# Side-chain changes in a minibinder against MsrB

The target is the peptide methionine sulfoxide reductase MsrB.

Target sequence: MILQERKNKLSPQSYHITQEAGTEPPFTGPHLNEKRDGAFACVVCGQELFSSRAKYDSGSGWPSFYEPVIQDAVNVHEDMSHGMVRTEVICASCEAHLGHVFPDGPKPSGLRFCINGHALEFIPEE

Starting binder sequence: QNYSPEDVKKIFAALKELPEEEVKNGGKPETYKEEYKLLEKAVKKAGVDMTPKDILKFMENFMP

Backbone model:
């Protein structure tokens, strides 16, 4: 399936988040309480982005990870929107907006990848 | 200007308890004002004393 066809099949929420750089309200998105072993893939292109092993409860109302599955799974960019200075996280394969990364995470990375649940598809480990 | 880690926990607890319809309206991307208003409601509900500048800093530090 080509990328445009996958974009056409996105839910309104996933399209808004990934294609329009939206942010879901806290505590309303999927995967927040997902505790099973598995992978979190880009909802747009299917690239694996995060592992359940890196997922932790930050208390923030969004899925949080201390690292991607591999460093090249995501790209980061400075984001100056809304009068704020943040570091945007995008899918390295299809450039879907995922969320932001912050320096207040746990060891070993010290980072918090704060990711919109509607940007992710969970693939449980069998 | 300054809020404690405990204040942060209270604010997120309050956000979790807000009616879904109020939270959903705060998620529109074109108007960060609605996100600010959502957070302002949560701050008031939590009993935390924050200036407008503190609220913007919270958004910068915690909201994706």
């Amino acid at each position: 399936m080509i990328l445009q066809e996958r974009k056409n099949k996105l839910s309104p929420q996933s399209y808004h988040i990934t294609q329009e750089a939206g942010t879901e309200p806290p505590f309303t998105g999927p995967h927040l309480n997902e505790k099973r072993d598995g992978a979190f893939a880009c909802v747009v292109c299917g690239q694996e982005l995060f592992s359940s092993r890196a997922k932790y409860d930050s208390g923030s109302g969004w899925p949080s990870f201390y690292e991607p599955v591999i460093q090249d799974a995501v790209n980061v960019h400075e984001d100056m929107s809304h009068g704020m200075v943040r570091t945007e996280v995008i899918c390295a394969s299809c450039e879907a907006h995922l969320g932001h990364v912050f320096p207040d995470g746990p060891k070993p990375s010290g980072l918090r990848f704060c990711i919109n649940g509607h940007a992710l598809e969970f693939i449980p480990e069998e | 200007q300054n809020y404690s880690p405990e204040d942060v926990k209270k604010i997120f607890a309050a956000l979790k308890e807000l009616p879904e319809e109020e939270v959903k309206n705060g998620g529109k991307p074109e108007t960060y004002k609605e996100e600010y208003k959502l957070l302002e409601k949560a701050v008031k509900k939590a009993g935390v004393d924050m200036t407008p500048k503190d609220i913007l800093k919270f958004m910068e530090n915690f909201m994706p």

All structures here are predicted, and every outcome is computed from them rather than measured.

## F to Y at position 62

Q: The starting binder has no reliable placement on the target, so F62, in its fourth helix, has no assignable contacts. What does changing it to Y do?

A: The mutant ranks far higher and becomes the reference, the design on which further mutations are made and judged. The Y62 backbone hydrogen-bonds to target R112. That bond does not involve the added hydroxyl, so it leaves the gain largely unexplained.

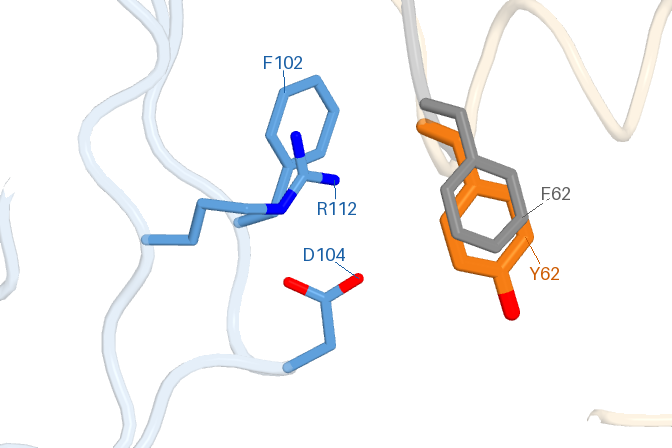
F to Y at position 62 near target F102, D104 and R112, with the old side chain gray, the new one orange and target residues blue. Dashes in these pictures mark polar contacts in a single prediction; the description keeps to bonds found in a majority of the models.

## P to V at position 29

Q: Binder loop residue P29 rests against target H16. How does V fare here?

A: It comes out behind in the prediction, and P29 stays. V29 makes no consistent target contact, so losing the H16 packing may be the cost.

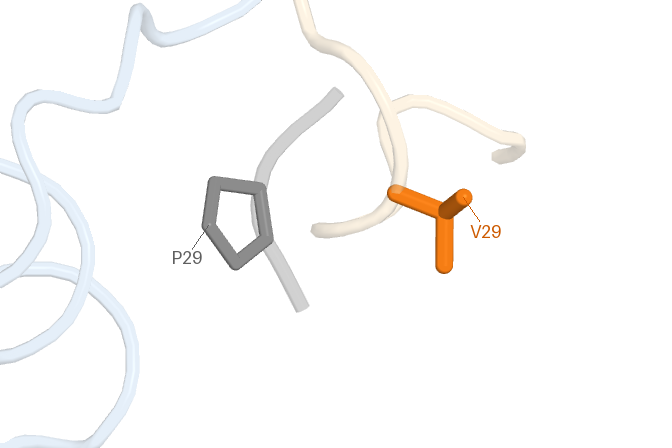
P to V at position 29, with the old binder laid onto the new pose.

## L to I at position 15 and P to S at position 64

Q: In the binder's first helix, L15 contacts target P26 and F27. Terminal P64 lies against target W62 and C114, its backbone hydrogen-bonded to T23. What if they become I and S?

A: The pair is computed to be strongly unfavorable and is dropped. No dependable pose remains. Both mutations could disturb nonpolar packing, but their effects cannot be separated.

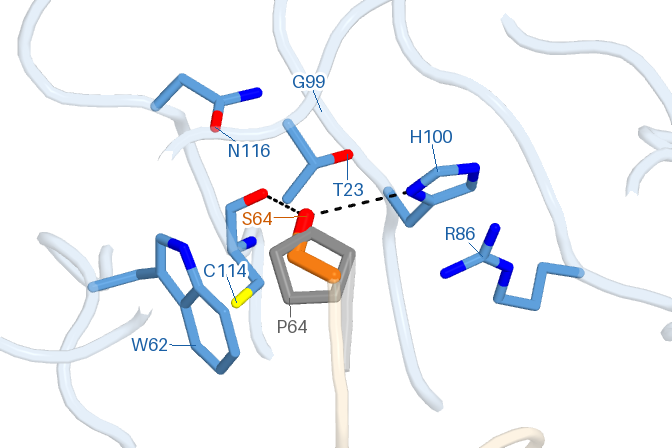
P to S at position 64, with target residues including T23, W62 and C114.

## F to S at position 12 and P to T at position 29

Q: F12, in the binder's first helix, covers target G59 and S60, while P29 meets target H16. How do S12 and T29 compare?

A: The mutant ranks far lower and cannot be placed with confidence. Two small polar side chains probably supply less packing surface than the rings they replace.

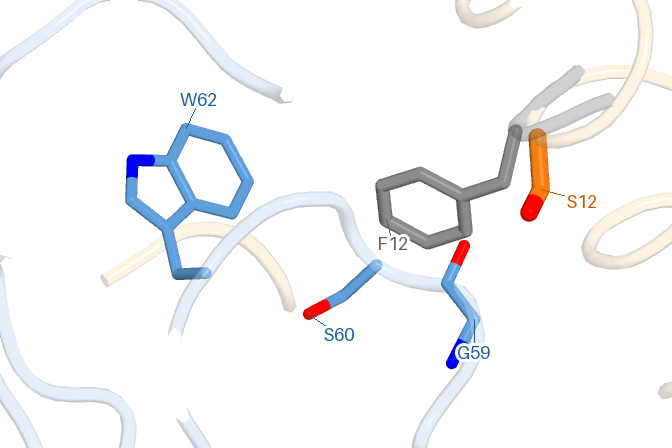
F to S at position 12, overlaid on the earlier pose beside target G59, S60 and W62.

## F to Y at position 12

Q: What happens if binder F12, lying on target G59 and S60, changes to Y with no other mutation?

A: This comes out far behind in the prediction, without a settled pose. The ring may fit so closely against this target loop that a hydroxyl finds neither room nor a partner.

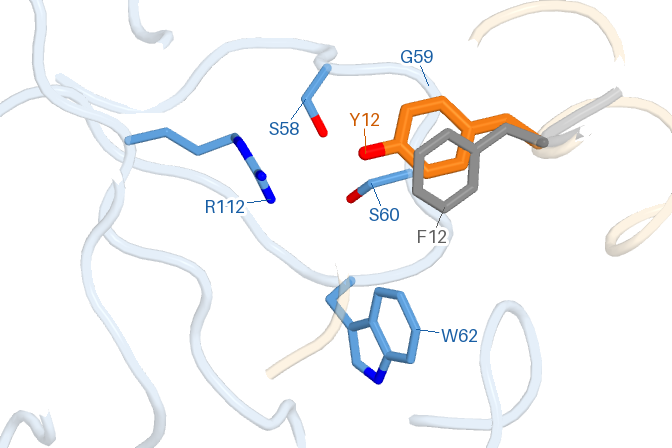
F to Y at position 12, with target S58, G59, S60, W62 and R112.

## K to A at position 16 and Y to N at position 32

Q: Binder K16, in the first helix, leans on target F27, and Y32, in the third, on target H82 and M84. What follows from A16 with N32?

A: The mutant ranks much lower, and its placement is uncertain. Shortening both side chains plausibly removes support from two target patches, though neither mutation is tested alone.

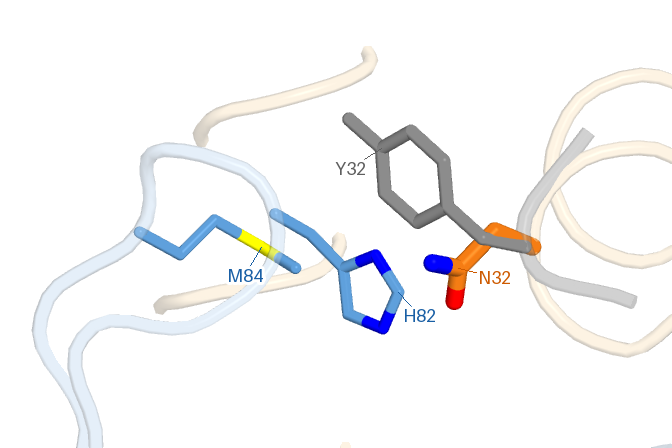
Y to N at position 32, overlaid on the earlier pose beside target H82 and M84.

## F to V at position 12 and P to F at position 29

Q: Binder F12 contacts target G59 and S60, and P29 contacts target H16. How does the design fare with V12 and F29?

A: It is computed to be unfavorable and is not kept. The pose shifts: V12 meets target F27, while F29 lies along target T23 to P26 and hydrogen-bonds through its backbone to H16. Binder V23 gains target P26, but L15 loses target F27, and Y62 trades its bond to target R112 for one to the S60 backbone. The new contacts apparently do not repay those lost.

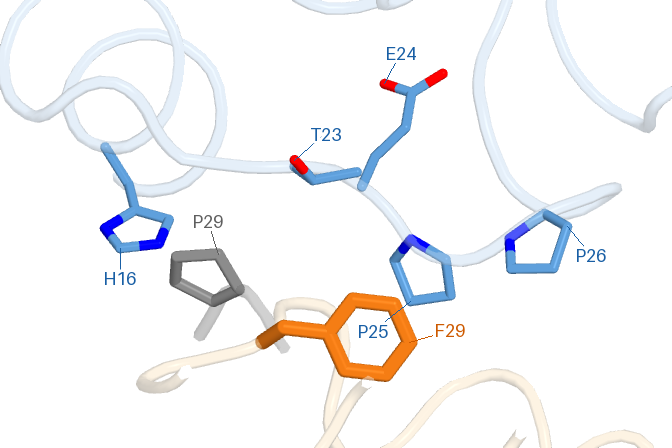
P to F at position 29, with target H16 and T23 to P26.

## P to V at position 29 and E to F at position 30

Q: Binder loop neighbors P29 and E30 touch target H16 and P25, respectively. What do V29 and F30 do together?

A: They come out far behind in the prediction. V29 reaches target Q13 and H16, and F30 still touches P25, so the contacts do not explain the drop.

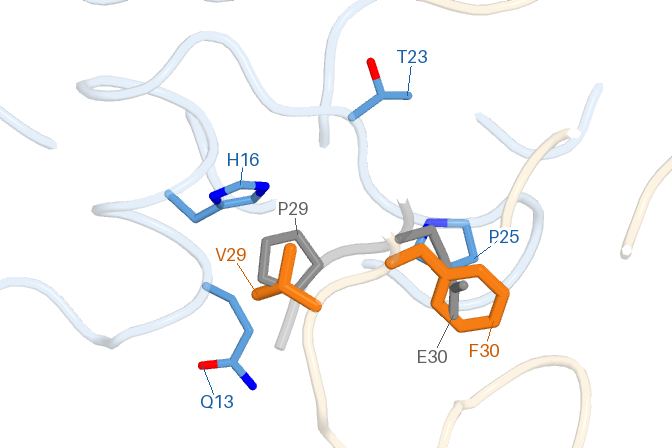
P to V at position 29 and E to F at position 30, with target Q13, H16, T23 and P25.

## G to Q at position 27 and E to T at position 30

Q: In the same binder loop, G27 has no lasting target contact, and E30 sits against target P25. How do Q27 and T30 fare?

A: The mutant ranks far lower, with no trustworthy pose. Replacing flexible glycine or adding branched threonine might distort the loop.

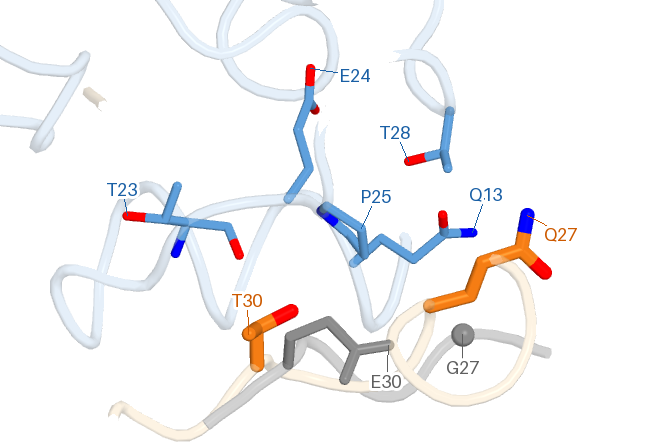
G to Q at position 27 and E to T at position 30, overlaid on the earlier pose near target Q13, T23, E24, P25 and T28.

## P to V at position 29 and E to M at position 30

Q: With binder P29 on target H16 and E30 on target P25, what comes of V29 paired with M30?

A: The pair is computed to be favorable and joins Y62 in the reference. V29 nestles against target H16, I17, G22 and T23. M30 covers target P25 and P26 and forms a backbone-to-backbone hydrogen bond with T23, while binder V23 gains target P26. Because V29 ranks lower alone and with F30, flexible, nonpolar methionine probably lets this loop seat well. M30 is not tested without V29.

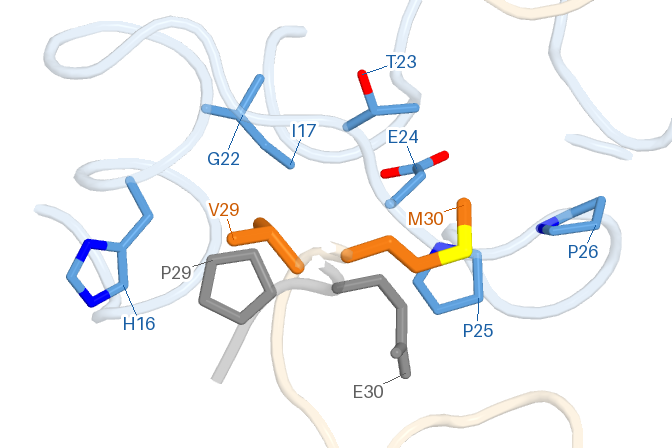
P to V at position 29 and E to M at position 30, with target H16, I17 and G22 to P26.

## V to L at position 23 and Y to H at position 32

Q: V23, in the binder's second helix, contacts target P26, and Y32 contacts target H82 and M84. What if they become L and H?

A: The mutant ranks higher and becomes the reference. L23 only grazes target P25, P26 and T28, while H32 keeps a ring against H82 and M84. The smaller ring may fit better, but the contacts do not reveal which mutation helps.

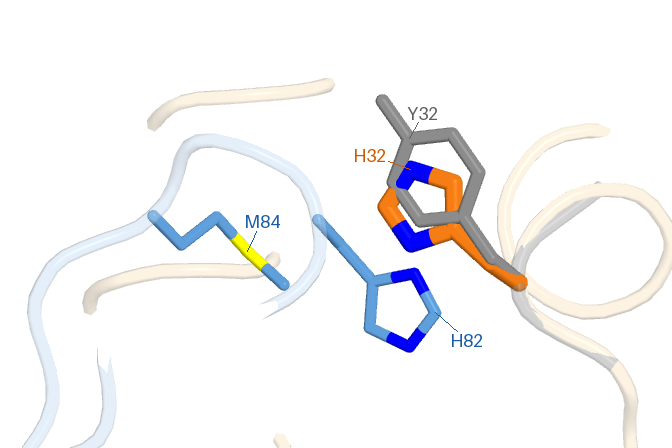
Y to H at position 32, with target H82 and M84.

## E to V at position 60 and P to V at position 64

Q: E60, in the binder's fourth helix, lies against target M84 and V85 and hydrogen-bonds to the V85 backbone. Binder P64 touches target W62 and C114 and bonds to T23. How does V fare at both positions?

A: It comes out behind in the prediction. V60 contacts target H82, M84 and R86, and V64 contacts target W62, C114, I115 and N116. Binder H32 gains a hydrogen bond to target H82, and K57 reaches target M84. Losing the bonds to V85 and T23 may outweigh these additions.

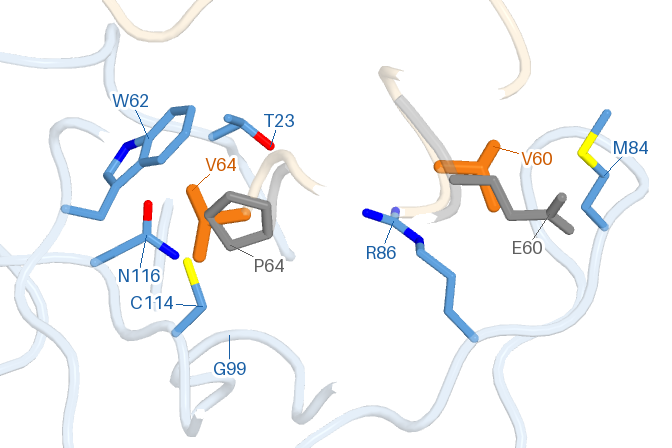
E to V at position 60 and P to V at position 64, with target residues including T23, W62, M84, R86 and C114.

## L to F at position 23 and K to R at position 24

Q: Binder L23 and K24 both brush target P25 and T28, and L23 also brushes P26. What do F23 and R24 change?

A: The mutant ranks lower. F23 holds no consistent contact, R24 remains marginal, and binder M30 loses target P26. Extra bulk at this edge may unsettle the neighboring loop.

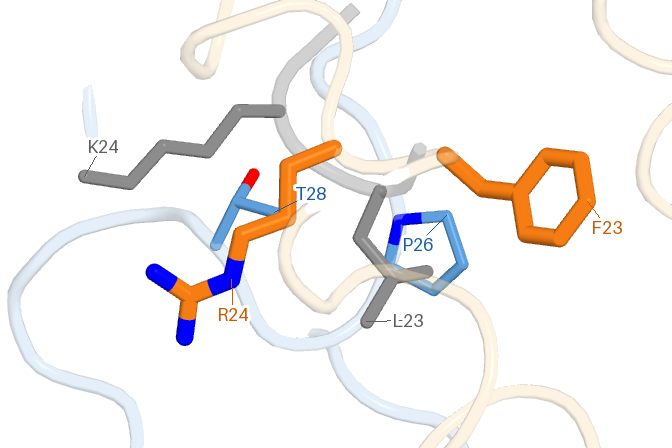
L to F at position 23 and K to R at position 24, with target P26 and T28.

## F to T at position 12 and M to N at position 30

Q: Binder F12 covers target G59 and S60, while M30 covers target P25 and P26 and bonds to the T23 backbone. How do T12 and N30 compare?

A: They are computed to be highly unfavorable, leaving no reliable pose. These smaller polar side chains probably replace the nonpolar packing poorly.

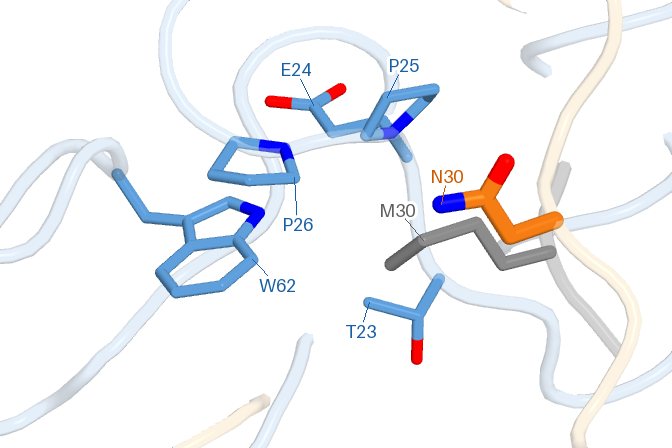
M to N at position 30, with target T23 to P26 and W62.

## L to S at position 15 and M to Y at position 30

Q: Binder L15 rests on target P26 and F27, and M30 on target P25 and P26. What results from S15 with Y30?

A: The mutant comes out far behind in the prediction, its placement unresolved. Serine may leave a gap, and tyrosine may be too bulky, echoing the mutant with F30.

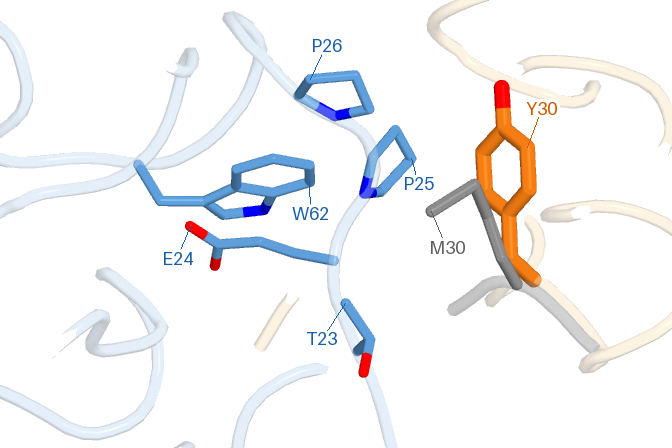
M to Y at position 30, with target T23 to P26 and W62.

## L to P at position 56 and E to R at position 60

Q: In the binder's fourth helix, L56 skims target M84, and E60 engages target M84 and V85. What happens with P56 and R60?

A: The mutant ranks much lower. P56 has no stable contact. R60 touches target M84 and R86 and bonds to R86 through its backbone, but brings two positive charges together. Binder F12, K24 and P64 gain contacts, whereas V29 loses target I17 and T23, and M30 loses its T23 bond. Charge repulsion and a helix strained by proline are both plausible causes.

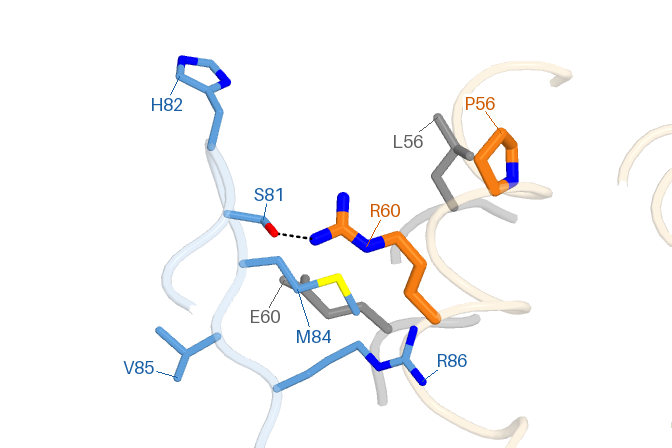
L to P at position 56 and E to R at position 60, with target S81, H82, M84, V85 and R86.

## E to Y at position 22

Q: E22, in the binder's second helix, makes no persistent target contact. What does Y do here?

A: It is computed to be strongly unfavorable. Y22 also lacks a lasting contact, and binder E60 loses its packing against target V85. That hardly accounts for so large a drop.

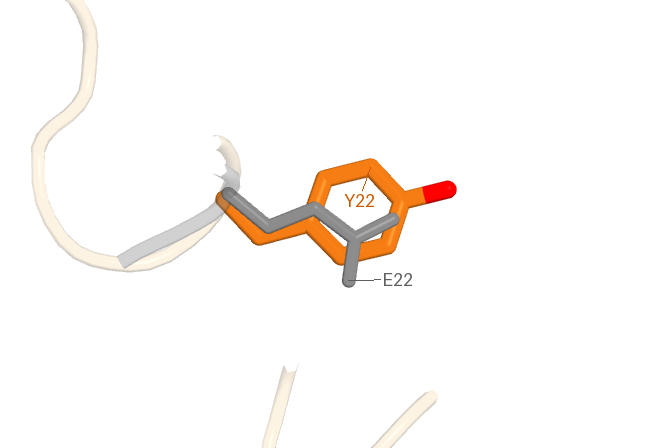
E to Y at position 22 of the binder.

## L to M at position 15 and L to V at position 23

Q: Binder L15 contacts target P26 and F27, while L23 lightly touches target P25, P26 and T28. How do M15 and V23 fare?

A: The mutant ranks about level, and the reference stays. M15 keeps both contacts and V23 rests on target P26, although binder N61 loses its backbone bond to target R112. Similar nonpolar side chains seem to do much the same job.

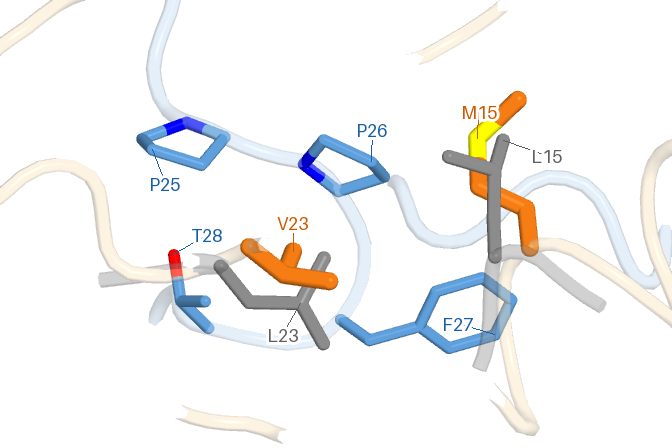
L to M at position 15 and L to V at position 23, with target P25 to T28.

## The final design and what MsrB wants from a binder

The best design overall ranks far higher than the start. It carries V to L at position 23, P to V at position 29, E to M at position 30, Y to H at position 32 and F to Y at position 62.

Final sequence: QNYSPEDVKKIFAALKELPEEELKNGGKVMTHKEEYKLLEKAVKKAGVDMTPKDILKFMENYMP

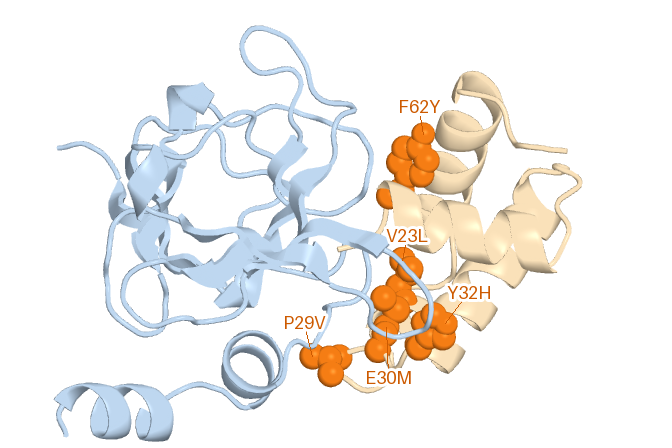
The final complex, with the target pale blue, the binder pale orange and side chains that differ from the start as orange spheres.

The predictions favor nonpolar cover for the target's P25, P26 and F27 loop, supplied by L or M at binder position 15 and M at 30, with support from K16 and L38. Alongside M30, they favor V at 29 against target H16 and I17. They also favor F at 12 over target G59 and S60, and a ring such as H at 32 against target H82 and M84.

Near the binder's C terminus, they strongly favor Y over F at 62. In the modelled complex, E60 bonds to the target V85 backbone, while the binder backbone bonds to target R112 from positions 61 and 62, to R86 from 63, and to T23 from 64. Binder M63 and P64 also cover target W62.

The predictions disfavor Y at binder positions 12 and 22. With less certainty, because these mutations come in pairs, they disfavor small polar residues at the packing positions, aromatic rings at 30, proline within the fourth helix, positive charge beside target R86, and giving up the hydrogen bonds at 60 and 64 for extra packing.